# Designing an antibody Fv against a Methylocystis plasmid stabilization protein

Target, a plasmid stabilization protein from Methylocystis (residues unprefixed): MIVRYARRAERDLAFILSYLAARSPAGARQVAAHLQASIEFIAENPGGGMATRNPRLFVKVVPKYPYKIFYRLHEQVVEIVHIRHSSRRPWLK

Starting Fv (heavy chain H: and light chain L:, each numbered sequentially): VH: QVQLQQSGAELARPGASVKLSCKASGYYFNLAVIQWLKQRPGQGLEWIGAISIALDDTKFTQKFKDKATLTADKSSTTAYMQLSSLASEDSAVYYCARHHLFRRYETYWGQGTTLTVSS VL: QAVVTQESALTTSPGETVTLTCRSSTGAVTTDHFANWVQEKPDHLFTGLIGGTSNRVPGVPARFSGSLIGDKAALIITGAQTEDEAIYFCALEYNGILVFGGGTKLTVL

Predicted structure:
Amino acid sequence: MIVRYARRAERDLAFILSYLAARSPAGARQVAAHLQASIEFIAENPGGGMATRNPRLFVKVVPKYPYKIFYRLHEQVVEIVHIRHSSRRPWLK
Amino acid sequence: QVQLQQSGAELARPGASVKLSCKASGYYFNLAVIQWLKQRPGQGLEWIGAISIALDDTKFTQKFKDKATLTADKSSTTAYMQLSSLASEDSAVYYCARHHLFRRYETYWGQGTTLTVSS
Amino acid sequence: QAVVTQESALTTSPGETVTLTCRSSTGAVTTDHFANWVQEKPDHLFTGLIGGTSNRVPGVPARFSGSLIGDKAALIITGAQTEDEAIYFCALEYNGILVFGGGTKLTVL
């Protein structure tokens, strides 16, 4: 399927990678590779993500890294909506 | 609609430096990878290097490592290549080409910039 | 220091299938070389055709396809047209560095 990126998704990807590159260039490249592989998986297996409470919105968890990719399915298009960092508050919430 | 607009023809003397530009429009520049290529008359293409805007990362063919410098300005969505210590063999047409970091198979080309180095 | 080798010239006729090849001096071409195919037409007009061995760039006619054949990358034009007369370059990736072949001049008569 054709992949499109919402503006929010492009800002999220750019922010994530710029943040990581400042700390670890090698780490940023690894995360970019896993994000790319996950998006390719979504394009090849659009029903392979988990449904959210919104029936039009799906989520794919990125292997090995704490990121979730949210996407919508249209007739011939997978729209990547946004990318979120997984929750980081284990002791209070 | 993605457009790559390269700067106009340049004339330079041996030993000088030149800065070529590649303006990308209609595109989210922060996820661009901008590649630079050289073509001498009657010859094939040489890959000079690339800059990834989001990763703030550059790669070069060894031949060009000390010849070319790649930079970018996010606010103007423009990538630059500076060529230093110009010699006659640097006379060529220089191209920029780009792809989206997450759509690496889709490459789009600029129109080329002619550089002439003569005394 | 890898060298990428292509046929210098090929001739075909409209409606015929022609295969252009791309060989690496380092050994067999694999998918890890991310073979790219680019078309050059007069006045330095460059158009990306195929990336990552077999992925067609959007808008490129379906008659263009890419694959690995034996130890080489290949560009296949199924049902060549007169407008396909051009120079075709392949590029192979080695540790993030692209190396271009010398180009194949395709004549369609």

All structures and binding outcomes here are computed predictions, not measurements.

## Variant 1

What does H:Y28T/H:L31R/H:Y105Q do to the starting design?

Result: Predicted binding is far weaker, and the variant cannot be placed reliably. In CDR-H1, H:Y28 originally rests against E10, and H:L31 against the helical patch E10, L13 and A14. Losing the ring or pushing a charge onto that partly nonpolar patch could be responsible, though the CDR-H3 edit cannot be excluded.

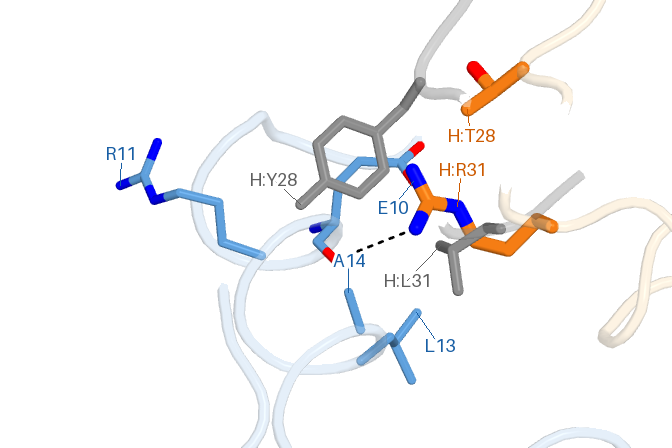
H:L31R and H:Y28T near E10, R11, L13 and A14, with old side chains gray, new ones orange and target residues blue. Only one of the repeated predictions is pictured each time, with dashes for its possible hydrogen bonds; only those that persist from model to model count as bonds in the text.

## Variant 2

How does H:L101P/H:F102Y/H:R103G, all in CDR-H3, compare with the start?

Result: It ranks far lower, with no dependable pose. H:F102 normally lies against L13, L17, A32, L35 and Q36, a mostly hydrophobic surface that may not suit a hydroxyl. Proline and glycine could also reshape the loop.

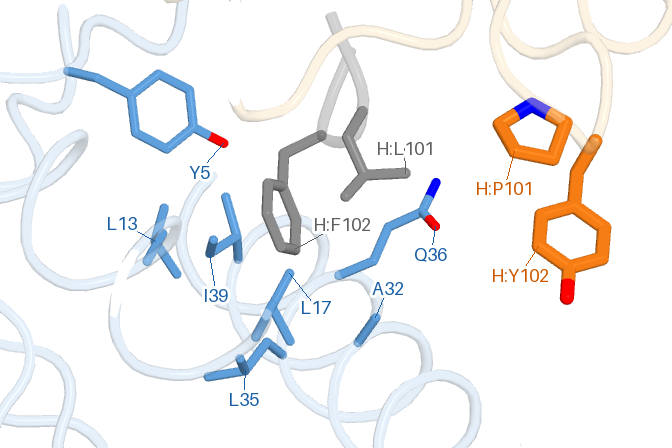
H:F102Y and H:L101P overlaid on the earlier pose, near L13, L17, L35 and Q36.

## Variant 3

What happens with H:A54K/H:R104G?

Result: Predicted binding becomes much weaker, and the binding mode is uncertain. H:A54 in CDR-H2 sits against L17, where a long, charged lysine plausibly fits poorly. H:R104 only grazes Q36, but glycine might loosen CDR-H3.

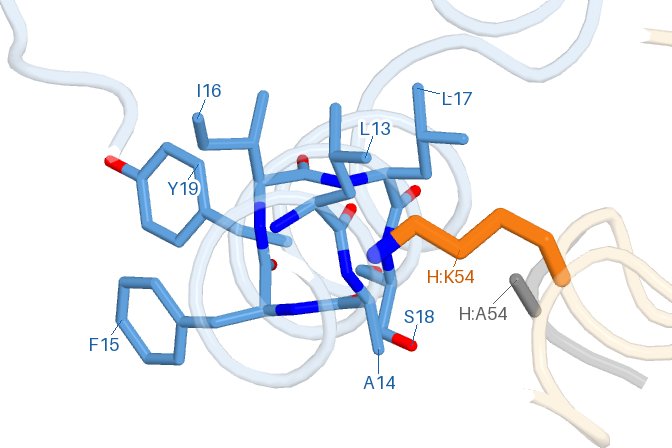
H:A54K overlaid on the earlier pose, near A14, L17 and S18.

## Variant 4

Where does H:Y28K/H:L101V/H:F102L rank?

Result: Far lower than the start, without a trustworthy pose. The edits remove the aromatic rings that meet E10 and the surface around L13 and L35. Lysine could in principle pair with E10, but nothing shows that here.

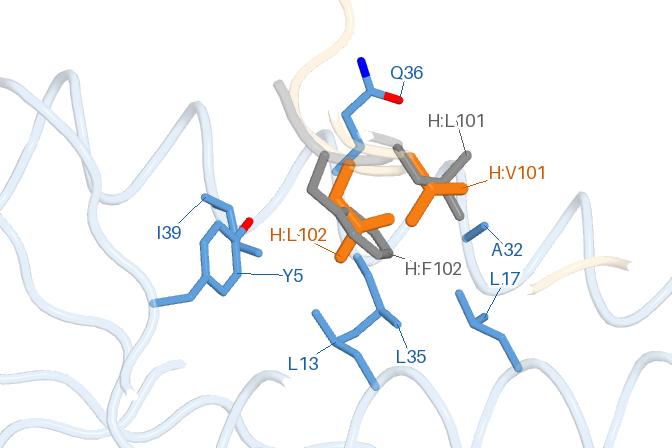
H:F102L and H:L101V near L13, L17, L35 and Q36.

## Variant 5

What about valine at two sites, H:A54V/H:F102V?

Result: Predicted binding is about unchanged, so the start remains the best design so far. H:V102 keeps L13, A32, L35 and Q36 but lets go of L17, while H:V54 moves from L17 to S18. Some packing is lost elsewhere, perhaps offset as H:L31 reaches L17, H:N30 hydrogen-bonds to S18 and H:R103 forms a salt bridge with E10. A ring at H:102 is therefore not indispensable.

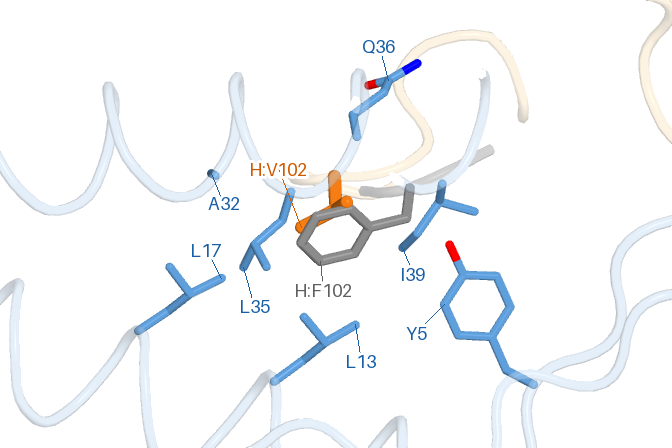
H:F102V near L13, A32, L35 and Q36.

## Variant 6

How does H:L31M/H:D57R fare?

Result: The variant ranks lower. H:D57 in CDR-H2 forms a salt bridge with R29, and arginine instead brings two positive charges together, a likely cost. H:M31 also trades E10 for L17, which H:L55 no longer touches.

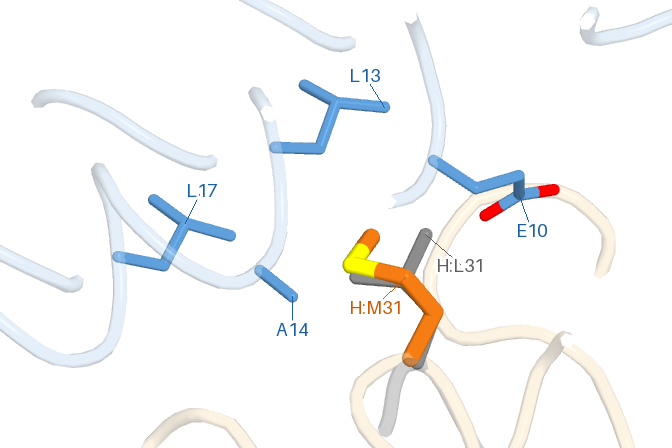
H:L31M near E10, L13, A14 and L17.

## Variant 7

What follows from H:Y28F/H:L31V in CDR-H1?

Result: The ranking holds about level, and the edits are not kept. H:F28 retains E10 and adds R11, suggesting the tyrosine hydroxyl is dispensable. The shorter H:V31 holds L13 and A14 but loses E10. Elsewhere, new contacts with I39 and V3 come with lost packing on L17.

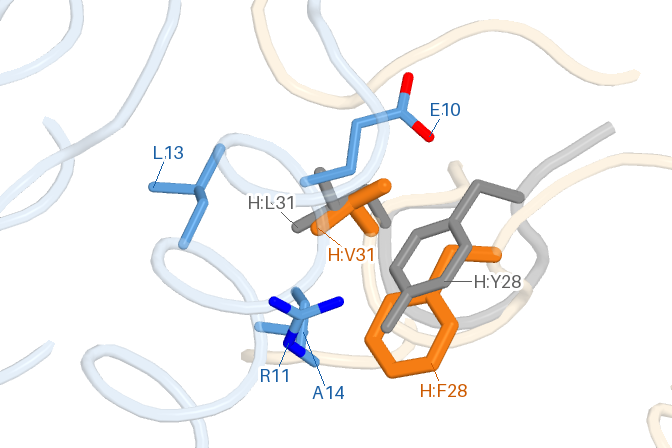
H:L31V and H:Y28F near E10, R11, L13 and A14.

## Variant 8

What is the effect of H:Y28D/H:A54T/H:L101K?

Result: Predicted binding is weaker. H:D28 only brushes E10 and A14, replacing a packed ring with a negative charge near a glutamate, which may explain the drop. H:T54 keeps L17 and adds S18, while H:K101, like the leucine it replaces, hardly meets the target.

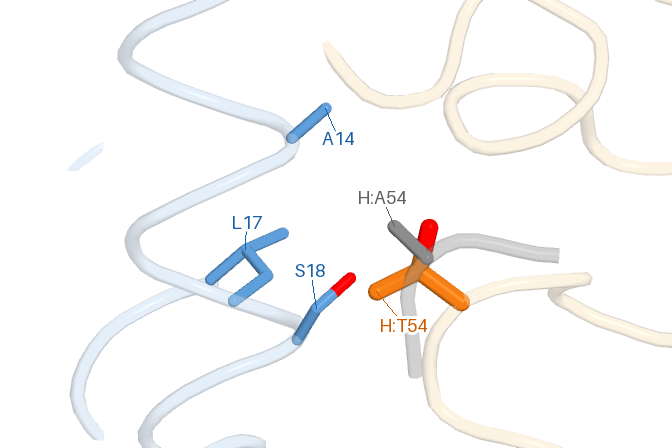
H:A54T near A14, L17 and S18.

## Variant 9

How does the nonpolar set H:L31I/H:A54M/H:L55M perform?

Result: It ranks far below the start, and its placement is unresolved. The original residues cover the helix from E10 to L17, with H:L55 also reaching A28. All the replacements are hydrophobic, so shape or bulk is the likelier problem.

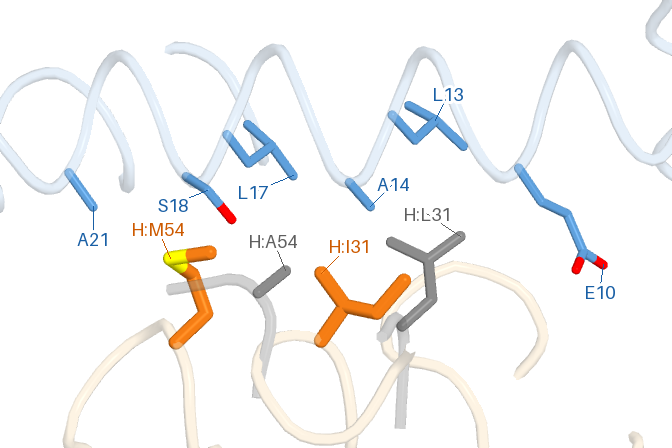
H:L31I and H:A54M near E10, L13, A14, L17 and S18.

## Variant 10

What does H:N30G/H:R103P do?

Result: Predicted binding is stronger, making this the best design so far, and both edits carry forward. H:R103 only skims the strand residues V3 and Y5, whereas H:P103 packs against V3. H:Y105 now meets I2, and H:F102 exchanges L17 for I39. Proline may steady CDR-H3 beside the strand, although H:G30, still just grazing A14, could contribute.

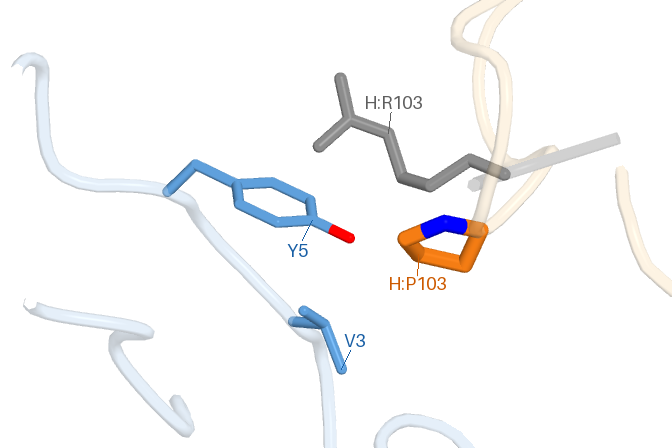
H:R103P near V3 and Y5.

## Variant 11

On that background, how does H:L101I/L:H33N fare?

Result: It ranks higher and becomes the best design so far, with both edits kept. The contacts do not explain why: H:101 scarcely touches L17 before or after, and L:33 in CDR-L1 has no stable target contact in either form.

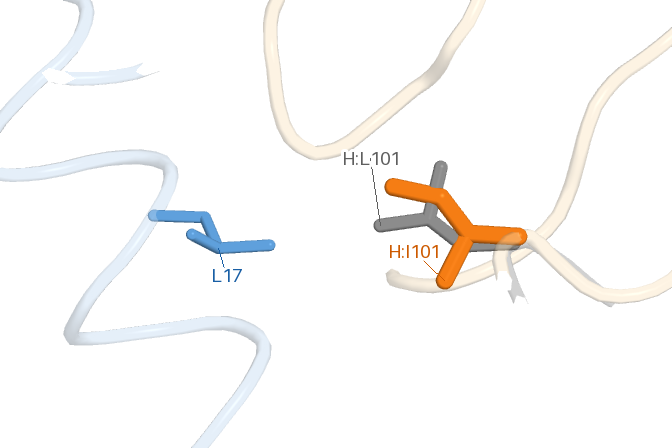
H:L101I near L17.

## Variant 12

What happens when H:L31V/H:F102L/H:Y105W is added?

Result: Predicted binding is far weaker than for variant 11. H:L102 keeps the backbone hydrogen bond to Y5 but loses I39, and H:V31 loses L13. H:W105 retains packing on V3 but gives up I2 and the tyrosine's hydrogen bond to the V3 backbone. Since H:L31V is tolerated in variant 7, the CDR-H3 edits are the stronger suspects.

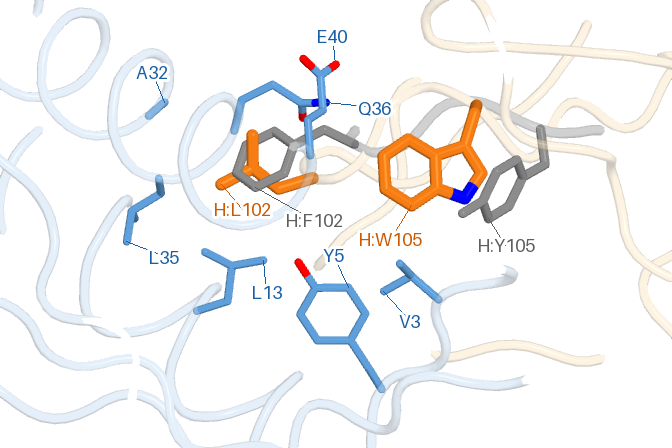
H:F102L and H:Y105W near V3, Y5, L13, L35 and Q36.

## Variant 13

How do the larger side chains of H:G30L/H:L55F fare?

Result: The variant ranks below the best design so far. H:L30 gains packing on A14 and S18, and H:F55 keeps A28 and A32 while swapping L17 for R29. H:D57 regains its salt bridge to R29, but H:A54 leaves L17 and H:Y105 loses its hydrogen bond to V3. The added bulk may shift the binder.

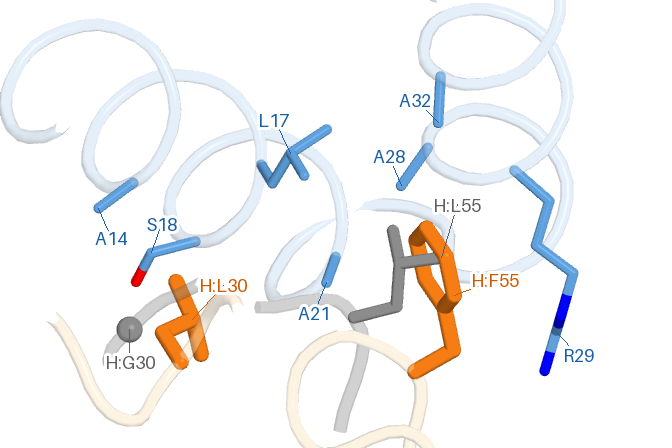
H:L55F and H:G30L near A14, L17, S18, A28, R29 and A32.

## Variant 14

What does H:L31W/H:H100M/H:F102R do to variant 11?

Result: Predicted binding is much weaker, and no convincing pose emerges. Arginine puts a charge where H:F102 meets L13, L35 and I39, which is probably unfavorable. Tryptophan may also crowd the helix at A14, and methionine removes the H:H100 ring lying against Y5.

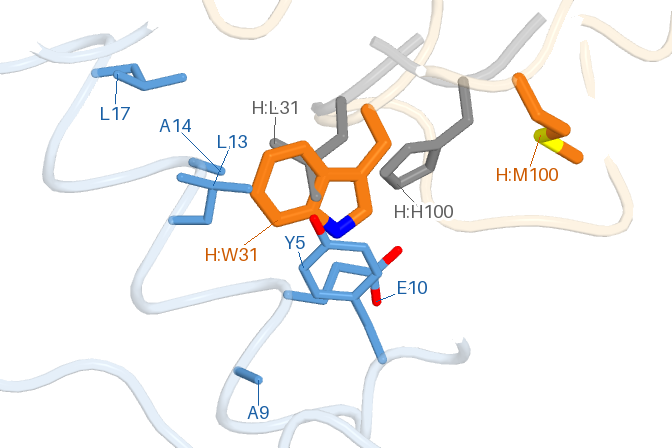
H:L31W and H:H100M overlaid on the earlier pose, near Y5, E10, L13 and A14.

## Variant 15

And with H:L31V/H:H100V/H:F102Y at the same positions?

Result: The ranking is far lower, with the docking again uncertain. As in variant 2, a hydroxyl is added where H:F102 meets hydrophobic residues. The histidine against Y5 is replaced too, so neither edit can be singled out.

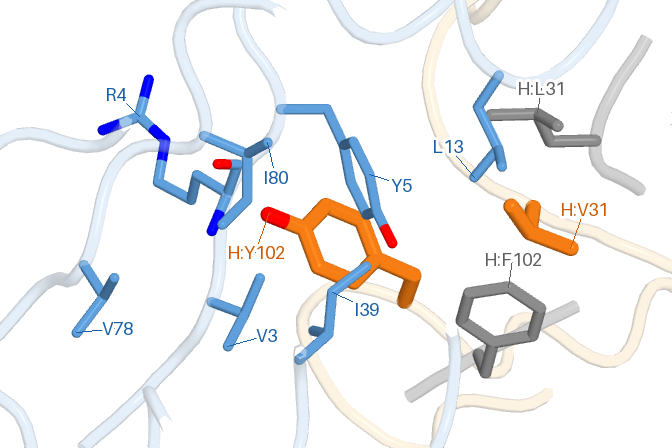
H:F102Y and H:L31V overlaid on the earlier pose, near V3, Y5, L13 and I39.

## Variant 16

Where does H:Y28M/H:I101M/H:Y105D land?

Result: It ranks far lower than variant 11. H:M28 packs against E10 and R11, and H:M101 against L17. However, H:D105 loses the tyrosine's hold on I2 and V3, and H:F102 loses A32. Detachment from the start of the target chain plausibly outweighs the methionine contacts.

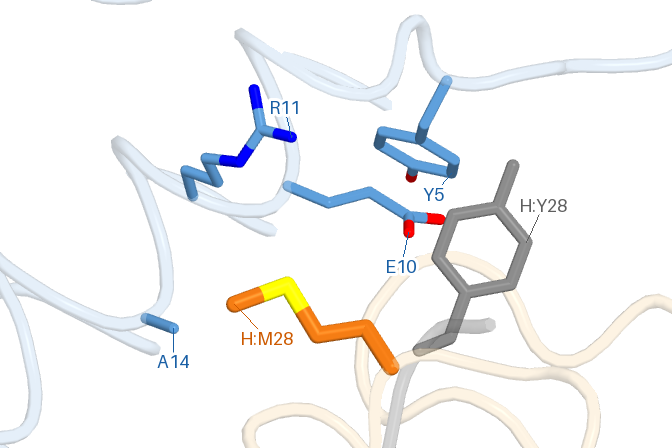
H:Y28M near Y5, E10, R11 and A14.

## Variant 17

What comes of H:I101L/H:R104P/L:N55R?

Result: Predicted binding is stronger than for variant 11, and the edits are kept. In CDR-L2, L:N55 has no lasting contact, but L:R55 forms salt bridges with the helical glutamates E40 and E44. The restored H:L101 hydrogen-bonds through its backbone to Q36, and H:P104 lightly touches V3, where the arginine had no steady contact. H:P103 takes over the backbone hydrogen bond to Y5 from H:F102, which gains packing on Y5 and L17 but loses A32. Charge pairing and a stiffer loop may both help.

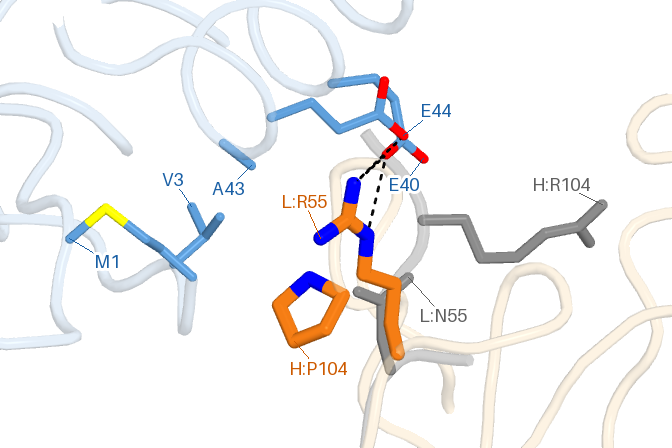
L:N55R and H:R104P near V3, E40 and E44, with the old binder overlaid on the new pose.

## The final design

Variant 17 is the overall best, ranking far higher than the start, with a confidently predicted interface. It carries H:N30G/H:R103P/H:R104P/L:H33N/L:N55R.

Final sequence: VH: QVQLQQSGAELARPGASVKLSCKASGYYFGLAVIQWLKQRPGQGLEWIGAISIALDDTKFTQKFKDKATLTADKSSTTAYMQLSSLASEDSAVYYCARHHLFPPYETYWGQGTTLTVSS VL: QAVVTQESALTTSPGETVTLTCRSSTGAVTTDNFANWVQEKPDHLFTGLIGGTSRRVPGVPARFSGSLIGDKAALIITGAQTEDEAIYFCALEYNGILVFGGGTKLTVL

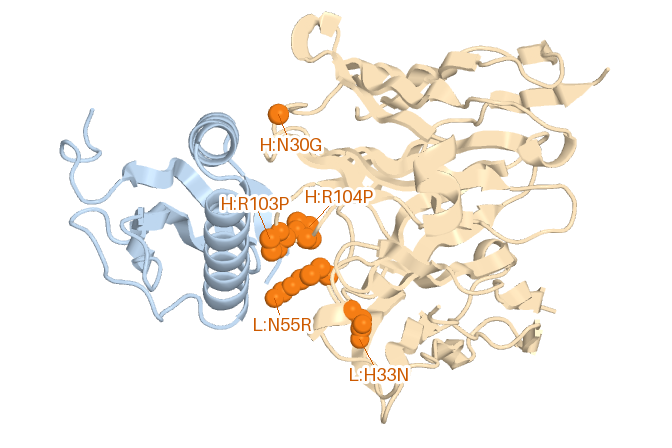
The final complex, with the target pale blue, the binder pale orange and side chains that differ from the start as orange spheres.

## What the target wants from a binder

Every variant combines edits, so these preferences are inferences. The predictions favor a hydrophobic center, with H:F102 against Y5, L13, L17, L35, Q36 and I39. Valine is tolerated there in one variant, while all those with leucine, tyrosine or arginine rank far lower.

Along the helix from E10 to L17, they favor an aromatic ring at H:28, leucine or valine at H:31, a small residue at H:54 and leucine at H:55, which also reaches A28.

In CDR-H3, they favor keeping H:H100, which packs against Y5 and hydrogen-bonds to E10, and H:Y105, which ends up hydrogen-bonded to E40. Prolines at H:103 and H:104 accompany gains in predicted binding, as does a positive charge at L:55 facing E40 and E44.

They disfavor charges on the nonpolar patches, like charges beside E10 or R29, and extra bulk at H:30, H:31, H:54 or H:55, beyond a modest increase at H:54.